# Antibody mutations at the surface of catechol 2,3-dioxygenase

The target was catechol 2,3-dioxygenase from Geodermatophilus.

Target sequence: MDVAVVSVPVSDQEAAVRFWTGTAGLQVLADAEFAPGVRWVQVGVLGAATSLSLVTWFERMPPGSLQGVVFEVDDVDAAYARLSAAGLRFEGPLTTEAWGRQAVFRDPDGNGFVLSGRAPR

Starting antibody Fv, numbered sequentially along each chain: VH: EVQLVESGGGLVQPGRSLRLSCAASGFTLSYFQMHWVRQAPGKGLEWVSGILDSRGKTDYADSVKGRFTISRDNAKNSLYLQMNSLRAEDTALYYCAKVRVDFYTRSVAMKYWGQGTLVTVSS VL: DIQMTQSPSSLSASVGDRVTITCRASQSIGKYLNWFQHKPGKAPKLLIYGASNLESGVPSRFSGSGSGTDFTLTISSLQPEDFATYYCQQTATSGSWTFGQGTKLEIK

A model of the two together, with the target as the first chain:
């Protein structure tokens, strides 16, 4: 059993797509009509087990309400530098914790994400 | 709690204009599909217009195209219906409705409604 | 636009009766059909969505069936609070969500 899709509540799917593909460097994995007049858009890394759907329709998930989603990378220092150069704003520098190096960022709606590396070499 | 309150109805003469408002609370209106539905005296429910997605795409019933304009004001969390060139057949109780999307059945439905505002078009 | 035709336009029934109301679409709408109950002085109330799914808080005596062009709303044992006008609505298009003309249900 795998986690296939995590729903990210957003206010504007187009703005969210620009953030995730342009700033964050993910790819659009699906973009189709989910229900009459309702757009399904899904972003992620091709071939990865888990992706994000950018959703507007869950009444109990207002835009910006998702917190604590973790992106794990092999070289977190390189990823932090690259994402910062692309315009992604972190809520501070990389910090070193017992479980690894990490920094927090938010999407345009204020959903919270963690960029995390594996334990230092 | 989702609440919708319509206002702006009244008595107007044919050919005149009127703007209806729908004040929303308990959710951010601009994130959801919103619709106007009316009921003329002794008649059934008639779909009038909708803002169909977060990008603001709109659509209208043929009976009102070119005369009515749906819009929203995000700062006031409100939906509007500008009604121009009013006719006697536009006399109705006008409802504002919010759509609920059901993820599992991939369907949409007007789950939340206001109580309506009455528009009377008469000489 | 997709035309929605309800039958009958009105009916009288007694408490405890089984009531059936039909709705026909002018073209296939899959299962994109909702049923509403409307009482004078109140807003319409969603009963059934997606042809057959019972909305939360709606009594289980209500059920919906059908797909394509022919749909049915059934009330298995009519109660006094069920006297109302019933509407079907298609949602298969991106807009122009047309209603049926309504079915008025009266006691006795």
């Amino acid at each position: 059993m795998d986690v296939a899709v995590v729903s990210v509540p957003v206010s504007d799917q187009e703005a969210a797509v620009r953030f995730w593909t342009g700033t964050a460097g993910l790819q659009v994995l699906a973009d189709a009509e989910f229900a009459p007049g309702v757009r399904w858009v899904q972003v992620g890394v091709l071939g990865a087990a888990t992706s994000l759907s950018l959703v507007t329709w869950f009444e109990r998930m207002p835009p910006g309400s998702l917190q604590g989603v973790v992106f794990e990378v092999d070289d977190v220092d390189a990823a932090y530098a690259r994402l910062s150069a692309a315009g992604l704003r972190f809520e501070g520098p990389l910090t070193t914790e017992a479980w690894g190096r990490q920094a927090v960022f938010r999407d345009p709606d204020g959903n919270g994400f963690v960029l995390s590396g594996r334990a230092p070499r | 709690e989702v609440q919708l309150v319509e206002s702006g109805g009244g008595l107007v003469q044919p050919g005149r204009s009127l703007r209806l408002s729908c004040a929303a609370s308990g959710f951010t209106l601009s994130y959801f599909q919103m619709h106007w539905v009316r009921q003329a005296p002794g008649k059934g429910l008639e779909w009038v217009s909708g803002i169909l997605d977060s990008r603001g795409k709109t659509d209208y019933a043929d009976s009102v195209k070119g005369r009515f304009t749906i819009s929203r004001d995000n700062a006031k969390n409100s939906l509007y219906l500008q009604m121009n060139s009013l006719r006697a057949e536009d006399t109705a109780l006008y409802y504002c409705a919010k759509v609920r999307v059901d993820f599992y059945t991939r369907s949409v439905a007007m789950k939340y409604w206001g109580q309506g505002t009455l528009v009377t078009v008469s000489s | 636009d997709i035309q929605m035709t309800q039958s009958p336009s009105s009916l009288s029934a007694s408490v405890g009766d089984r009531v059936t109301i039909t709705c026909r679409a002018s073209q296939s709408i899959g299962k994109y059909l909702n049923w509403f109950q409307h009482k004078p002085g109140k807003a319409p109330k969603l009963l059934i969505y997606g042809a057959s799914n019972l909305e939360s808080g709606v009594p289980s005596r209500f059920s919906g069936s059908g797909s394509g062009t022919d749909f049915t709303l059934t009330i298995s044992s009519l109660q006094p609070e069920d006297f109302a006008t019933y509407y079907c609505q298609q949602t298969a298009t991106s807009g122009s969500w047309t209603f049926g003309q309504g079915t008025k249900l009266e006691i006795k």

All structures and outcomes described here were predicted by a model, and none was tested experimentally.

## Heavy-chain tyrosines at the target's loops

The first mutant, heavy-chain p.Tyr112Arg/light-chain p.Thr91Ser, was about as likely to bind as the starting design, by the model. Heavy-chain Tyr112, in CDR-H3, had packed against the target's Glu59 and formed a hydrogen bond to it. Arginine made no lasting target contact, although its charge might have suited the glutamate. Light-chain position 91, in CDR-L3, only grazed the target's Pro36 with either side chain. The tyrosine's contacts therefore seemed dispensable here, and neither mutation was kept.

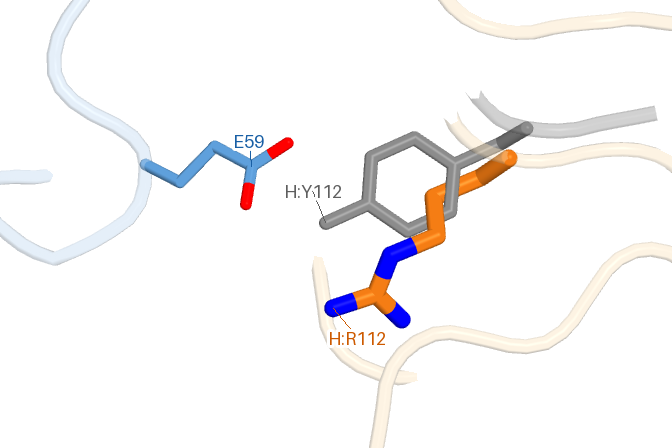
Heavy-chain p.Tyr112Arg near the target's Glu59, with the old side chain in gray, the new one in orange and target residues in blue. In every panel, a dashed line is a polar contact in that particular model; the discussion ignores those that don't recur across predictions.

Heavy-chain p.Tyr31Phe, in CDR-H1, also left the predicted chance of binding about the same. Phenylalanine lay against the target's Ser11 and Pro63 just as tyrosine had. The two side chains differ only by a hydroxyl group, which apparently contributed little. The starting design remained the best design so far.

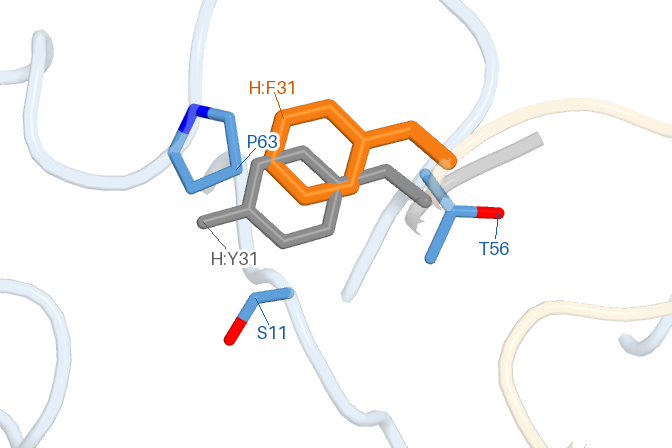
Heavy-chain p.Tyr31Phe with the target's Ser11, Thr56 and Pro63.

## CDR-H3 and the target's aromatic patch

With heavy-chain p.Arg106Leu, the antibody became less likely to bind, by the model. The arginine had rested against Phe34, on a strand of the target. Leucine might seem a natural partner for an aromatic ring, but the mutant had no reliably predicted pose, so its contacts could not be interpreted. Arginine's long reach or its flat, charged tip may have mattered, and it was retained.

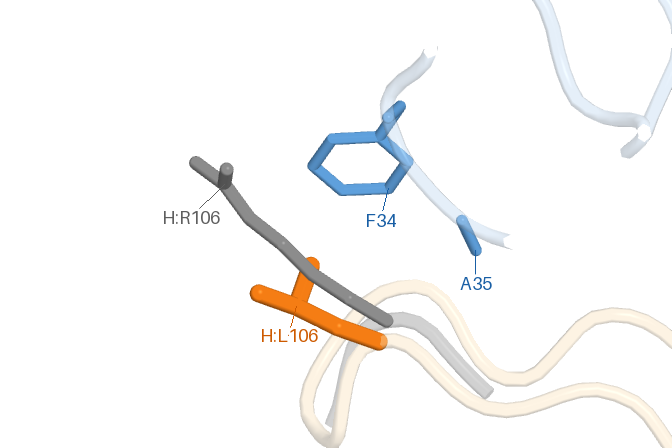
Heavy-chain p.Arg106Leu with the target's Phe34 and Ala35.

The model likewise judged heavy-chain p.Val101Gln less likely to bind than the starting design. Valine had sat against the target's Val38 and Trp57, both largely nonpolar, whereas the glutamine mutant could not be placed with confidence. Burying an amide without hydrogen-bonding partners is costly, which offered a plausible explanation. The mutation was discarded.

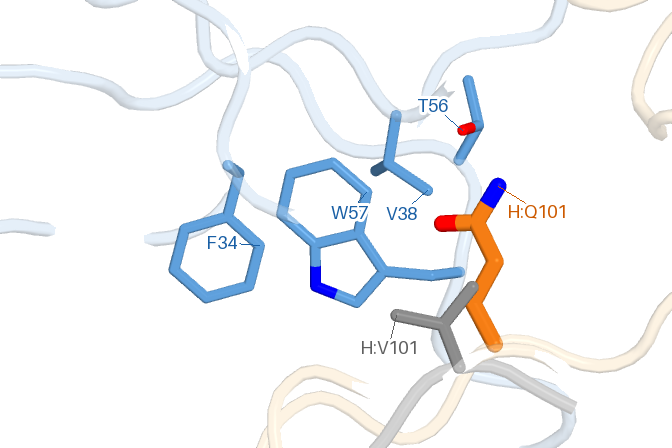
Heavy-chain p.Val101Gln with the target's Phe34, Val38, Thr56 and Trp57.

Heavy-chain p.Val101Leu was neither more nor less likely to bind, by the model. Leucine preserved the contacts with the target's Val38 and Trp57 and extended to Phe34, while heavy-chain Val108 came to lie against the target's Pro36. Taken with the glutamine result, this suggested that nonpolar character mattered more than exact size at this position. The added contacts brought no evident benefit, and valine stayed.

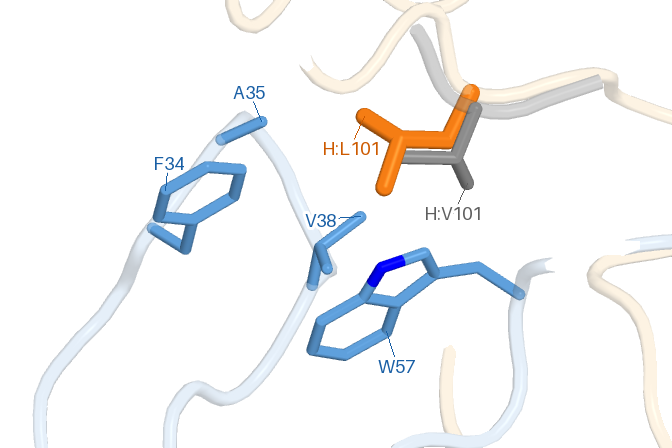
Heavy-chain p.Val101Leu with the target's Phe34, Ala35, Val38 and Trp57.

For heavy-chain p.Tyr31Ser/p.Phe103Leu, the modelled likelihood of binding again matched that of the starting design. Ser31 touched the target's Thr56 instead of Ser11 and Pro63, and heavy-chain Thr28 took over the contact with Pro63. Leu103 kept phenylalanine's contacts with the target's Phe34 and Phe58 but exchanged Trp40 for Trp57. Heavy-chain Tyr112 lost its hold on the target's Glu59. Gains and losses may have cancelled, but the two mutations could not be assessed separately, and neither was carried forward.

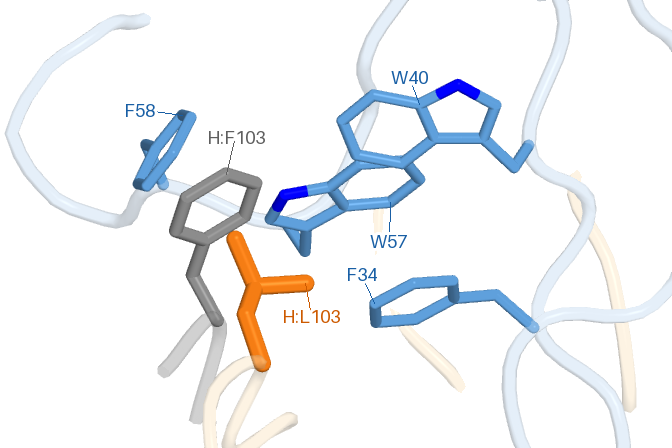
Heavy-chain p.Phe103Leu with the target's Phe34, Trp40, Trp57 and Phe58.

## The heavy chain around the target's Phe34 and Pro36

Heavy-chain p.Gln33Arg made the antibody more likely to bind, by the model. Glutamine at this CDR-H1 position had only brushed the target's Pro36, Gly37 and Val38. The longer arginine formed a hydrogen bond to the backbone of Pro36. Exposed carbonyl oxygens in a loop make good acceptors for a guanidinium group, so turning a loose approach into a defined bond probably accounted for the gain. This mutant became the best design so far.

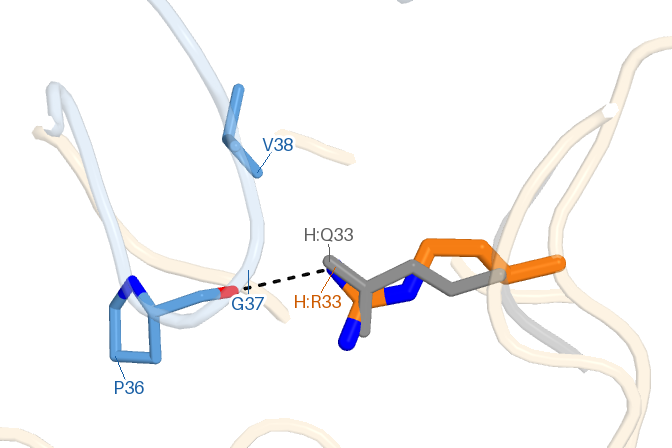
Heavy-chain p.Gln33Arg with the target's Pro36, Gly37 and Val38.

Repeated on this new background, heavy-chain p.Arg106Leu was predicted to be far less likely to bind than the best design so far. Arginine had still been lying against the target's Phe34, and with leucine the model again found no dependable pose. Heavy-chain Arg33 evidently could not compensate, and the mutation was rejected.

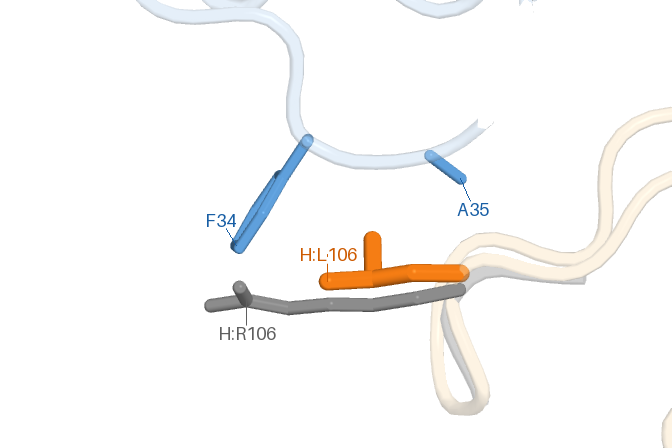
Heavy-chain p.Arg106Leu with the target's Phe34 and Ala35.

Binding became more likely, by the model, with heavy-chain p.Phe103His. In the best design so far, phenylalanine had nestled among the target's Phe34, Trp40, Trp57 and Phe58. Histidine kept all these contacts and added a hydrogen bond to Trp57. Its imidazole ring is both flat and polar, which probably let it fit the aromatic patch while also satisfying a polar group there. His103 was carried forward alongside Arg33.

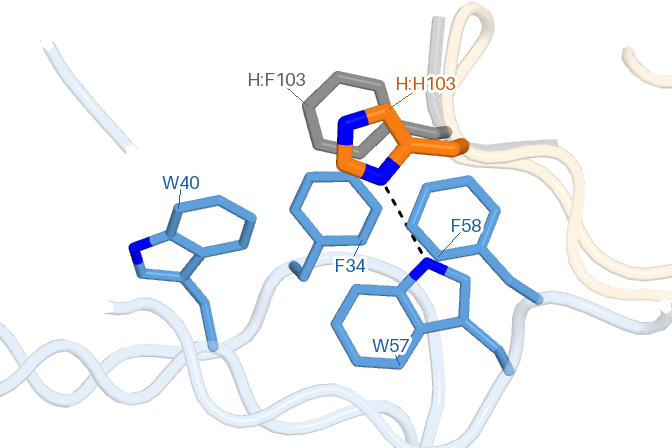
Heavy-chain p.Phe103His with the target's Phe34, Trp40, Trp57 and Phe58.

Heavy-chain p.His103Asn/p.Tyr104Gly lowered the predicted chance of binding. Asparagine retained the hydrogen bond to the target's Trp57 and the packing against Phe34 and Phe58, but no longer packed against either tryptophan. Tyr104 had only skimmed the target's Phe58, and glycine made no persistent contact. Elsewhere, heavy-chain Arg33 gained a contact with the target's Gly37, while heavy-chain Arg55 lost a salt bridge to the target's Asp12. Reduced packing at position 103 or a more flexible loop at 104 could each have been responsible. Both mutations were dropped.

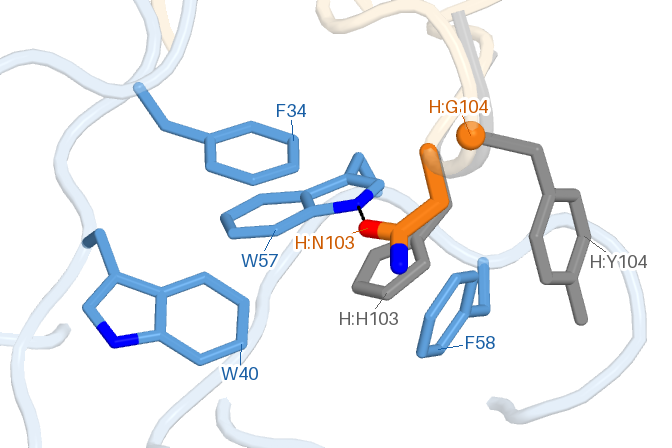
Heavy-chain p.His103Asn/p.Tyr104Gly with the target's Phe34, Trp40, Trp57 and Phe58.

## CDR-L1 beside the target's Pro36

The light-chain p.Tyr32Thr mutant was less likely to bind than the best design so far, by the model. Tyrosine had packed against the target's Pro36, a common pairing in which the aromatic face covers the proline ring. The much shorter threonine lost this contact and made only a glancing one with the target's Phe34. That loss of packing was the likely cause, and tyrosine was kept.

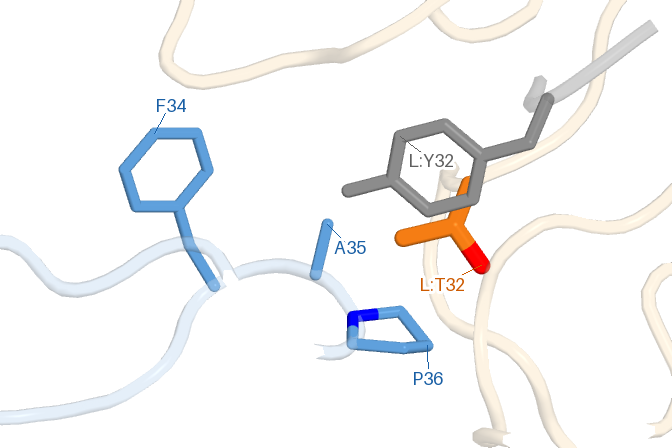
Light-chain p.Tyr32Thr with the target's Phe34, Ala35 and Pro36.

Light-chain p.Tyr32Ser also made binding less likely in the prediction. Serine similarly gave up the target's Pro36 and scarcely reached Phe34, and this time the antibody shifted on the target. Heavy-chain Arg33 moved its backbone hydrogen bond from Pro36 to Gly37, heavy-chain His103 stopped packing against Phe34 and Trp57, and heavy-chain Phe32 met Trp57 and Phe58. Both small side chains thus suggested that a hydroxyl group could not stand in for the ring, and the tyrosine stayed.

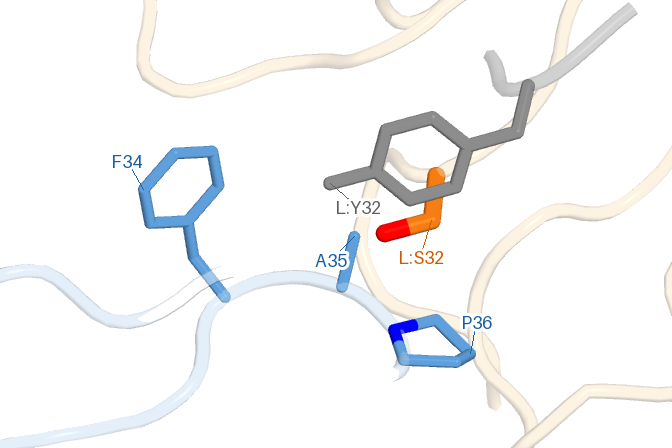
Light-chain p.Tyr32Ser with the target's Phe34, Ala35 and Pro36.

## CDR-H2 at the target's Ser11 and Asp12

Heavy-chain p.Arg55Lys made no appreciable difference to how likely the model considered binding. Arginine had formed a salt bridge with the target's Asp12 and leaned against Glu14, in a helix. Lysine kept the salt bridge but not the Glu14 contact, and heavy-chain Ser54 lost its hydrogen bond to the backbone of the target's Ser11. Either positive side chain appeared adequate, and the best design so far was unchanged.

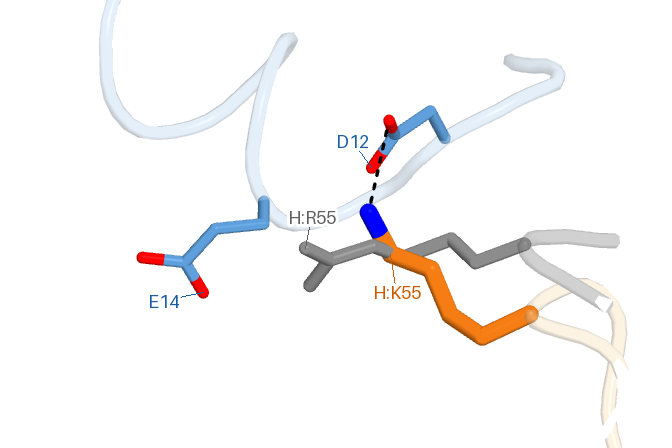
Heavy-chain p.Arg55Lys with the target's Asp12 and Glu14.

The model rated heavy-chain p.Ser54Tyr/light-chain p.Thr91Val more likely to bind than the best design so far. Heavy-chain Tyr54 replaced serine's hydrogen bond to the target's Ser11 backbone with packing against Ser11 and Asp12. Light-chain Val91, like threonine, hardly touched the target's Pro36. The tyrosine's broader surface was the more visible change, but neither mutation was tested alone, so the gain belonged to the pair. Both were carried forward.

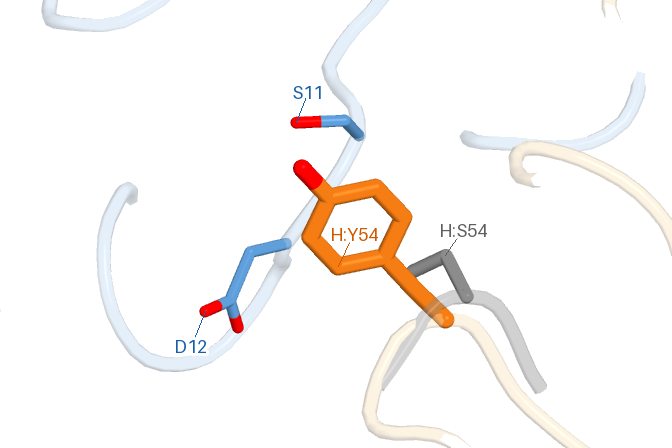
Heavy-chain p.Ser54Tyr with the target's Ser11 and Asp12.

## CDR-H3 at the target's Phe34 and Glu59

Heavy-chain p.Arg106Asn left the antibody far less likely to bind, by the model, although asparagine still touched the target's Phe34. Heavy-chain Tyr112 lost its contacts with the target's Glu59, heavy-chain Lys98 gained packing there, and heavy-chain Phe32 met the target's Trp57 and Phe58. Heavy-chain Arg55 also moved away from the like charge of the target's Arg18. These changes did not readily explain so large a drop. Since both leucine and asparagine fared poorly, arginine's length or charge probably mattered, and it was retained.

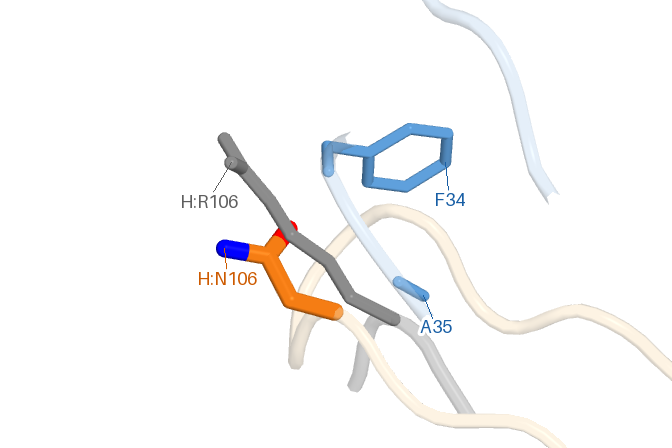
Heavy-chain p.Arg106Asn with the target's Phe34 and Ala35.

With heavy-chain p.Lys98His, predicted binding was far less likely than for the best design so far. Lysine had formed a salt bridge with the target's Glu59, whereas histidine, shorter and mostly uncharged at neutral pH, merely packed against it. Heavy-chain Tyr112 again let go of Glu59, and heavy-chain Phe32 again met the target's Trp57 and Phe58. Because losing the Tyr112 contacts had been tolerated earlier, the missing salt bridge was the more probable cause. The mutation was not kept.

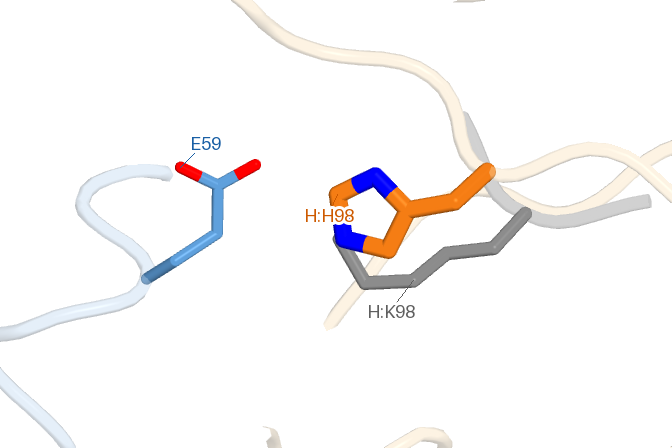
Heavy-chain p.Lys98His with the target's Glu59.

## What the target wanted from a binder

The best design overall carried heavy-chain p.Gln33Arg/p.Ser54Tyr/p.Phe103His and light-chain p.Thr91Val. By the model, it was far more likely to bind than the starting design, although its interface was predicted with only moderate confidence.

Final sequence: VH: EVQLVESGGGLVQPGRSLRLSCAASGFTLSYFRMHWVRQAPGKGLEWVSGILDYRGKTDYADSVKGRFTISRDNAKNSLYLQMNSLRAEDTALYYCAKVRVDHYTRSVAMKYWGQGTLVTVSS VL: DIQMTQSPSSLSASVGDRVTITCRASQSIGKYLNWFQHKPGKAPKLLIYGASNLESGVPSRFSGSGSGTDFTLTISSLQPEDFATYYCQQVATSGSWTFGQGTKLEIK

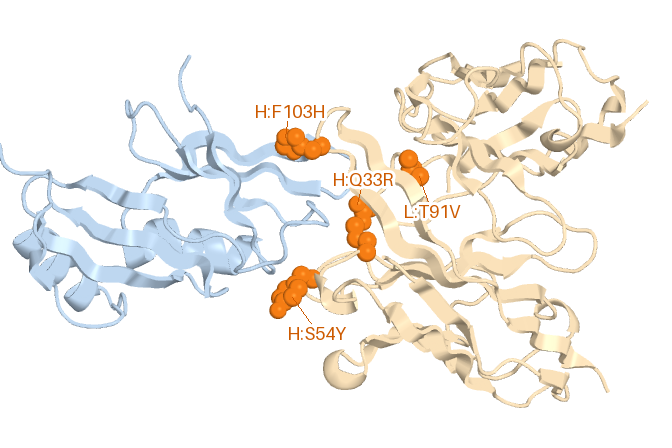
The whole final complex, with the target in pale blue, the antibody in pale orange and the side chains that differ from the start as orange spheres.

At the target's aromatic patch, the predictions favored a ring able to form a hydrogen bond at heavy-chain position 103, a nonpolar valine or leucine at 101, and arginine at 106 against Phe34. At the target's Pro36, they favored heavy-chain Arg33 bonding to the backbone and light-chain Tyr32 packing against the proline. The target's acidic residues were suited by positive partners: heavy-chain Lys98 for Glu59, and arginine or lysine at heavy-chain 55 for Asp12. Heavy-chain Tyr54 was favored in combination with light-chain Val91, while heavy-chain positions 31 and 112 appeared more tolerant.

The predictions argued against glutamine at heavy-chain 101, shorter uncharged side chains at 106, histidine at 98, asparagine at 103 combined with glycine at 104, and small residues at light-chain 32. Overall, they favored close packing on the target's aromatic patch and proline, supported by well-placed hydrogen bonds and salt bridges.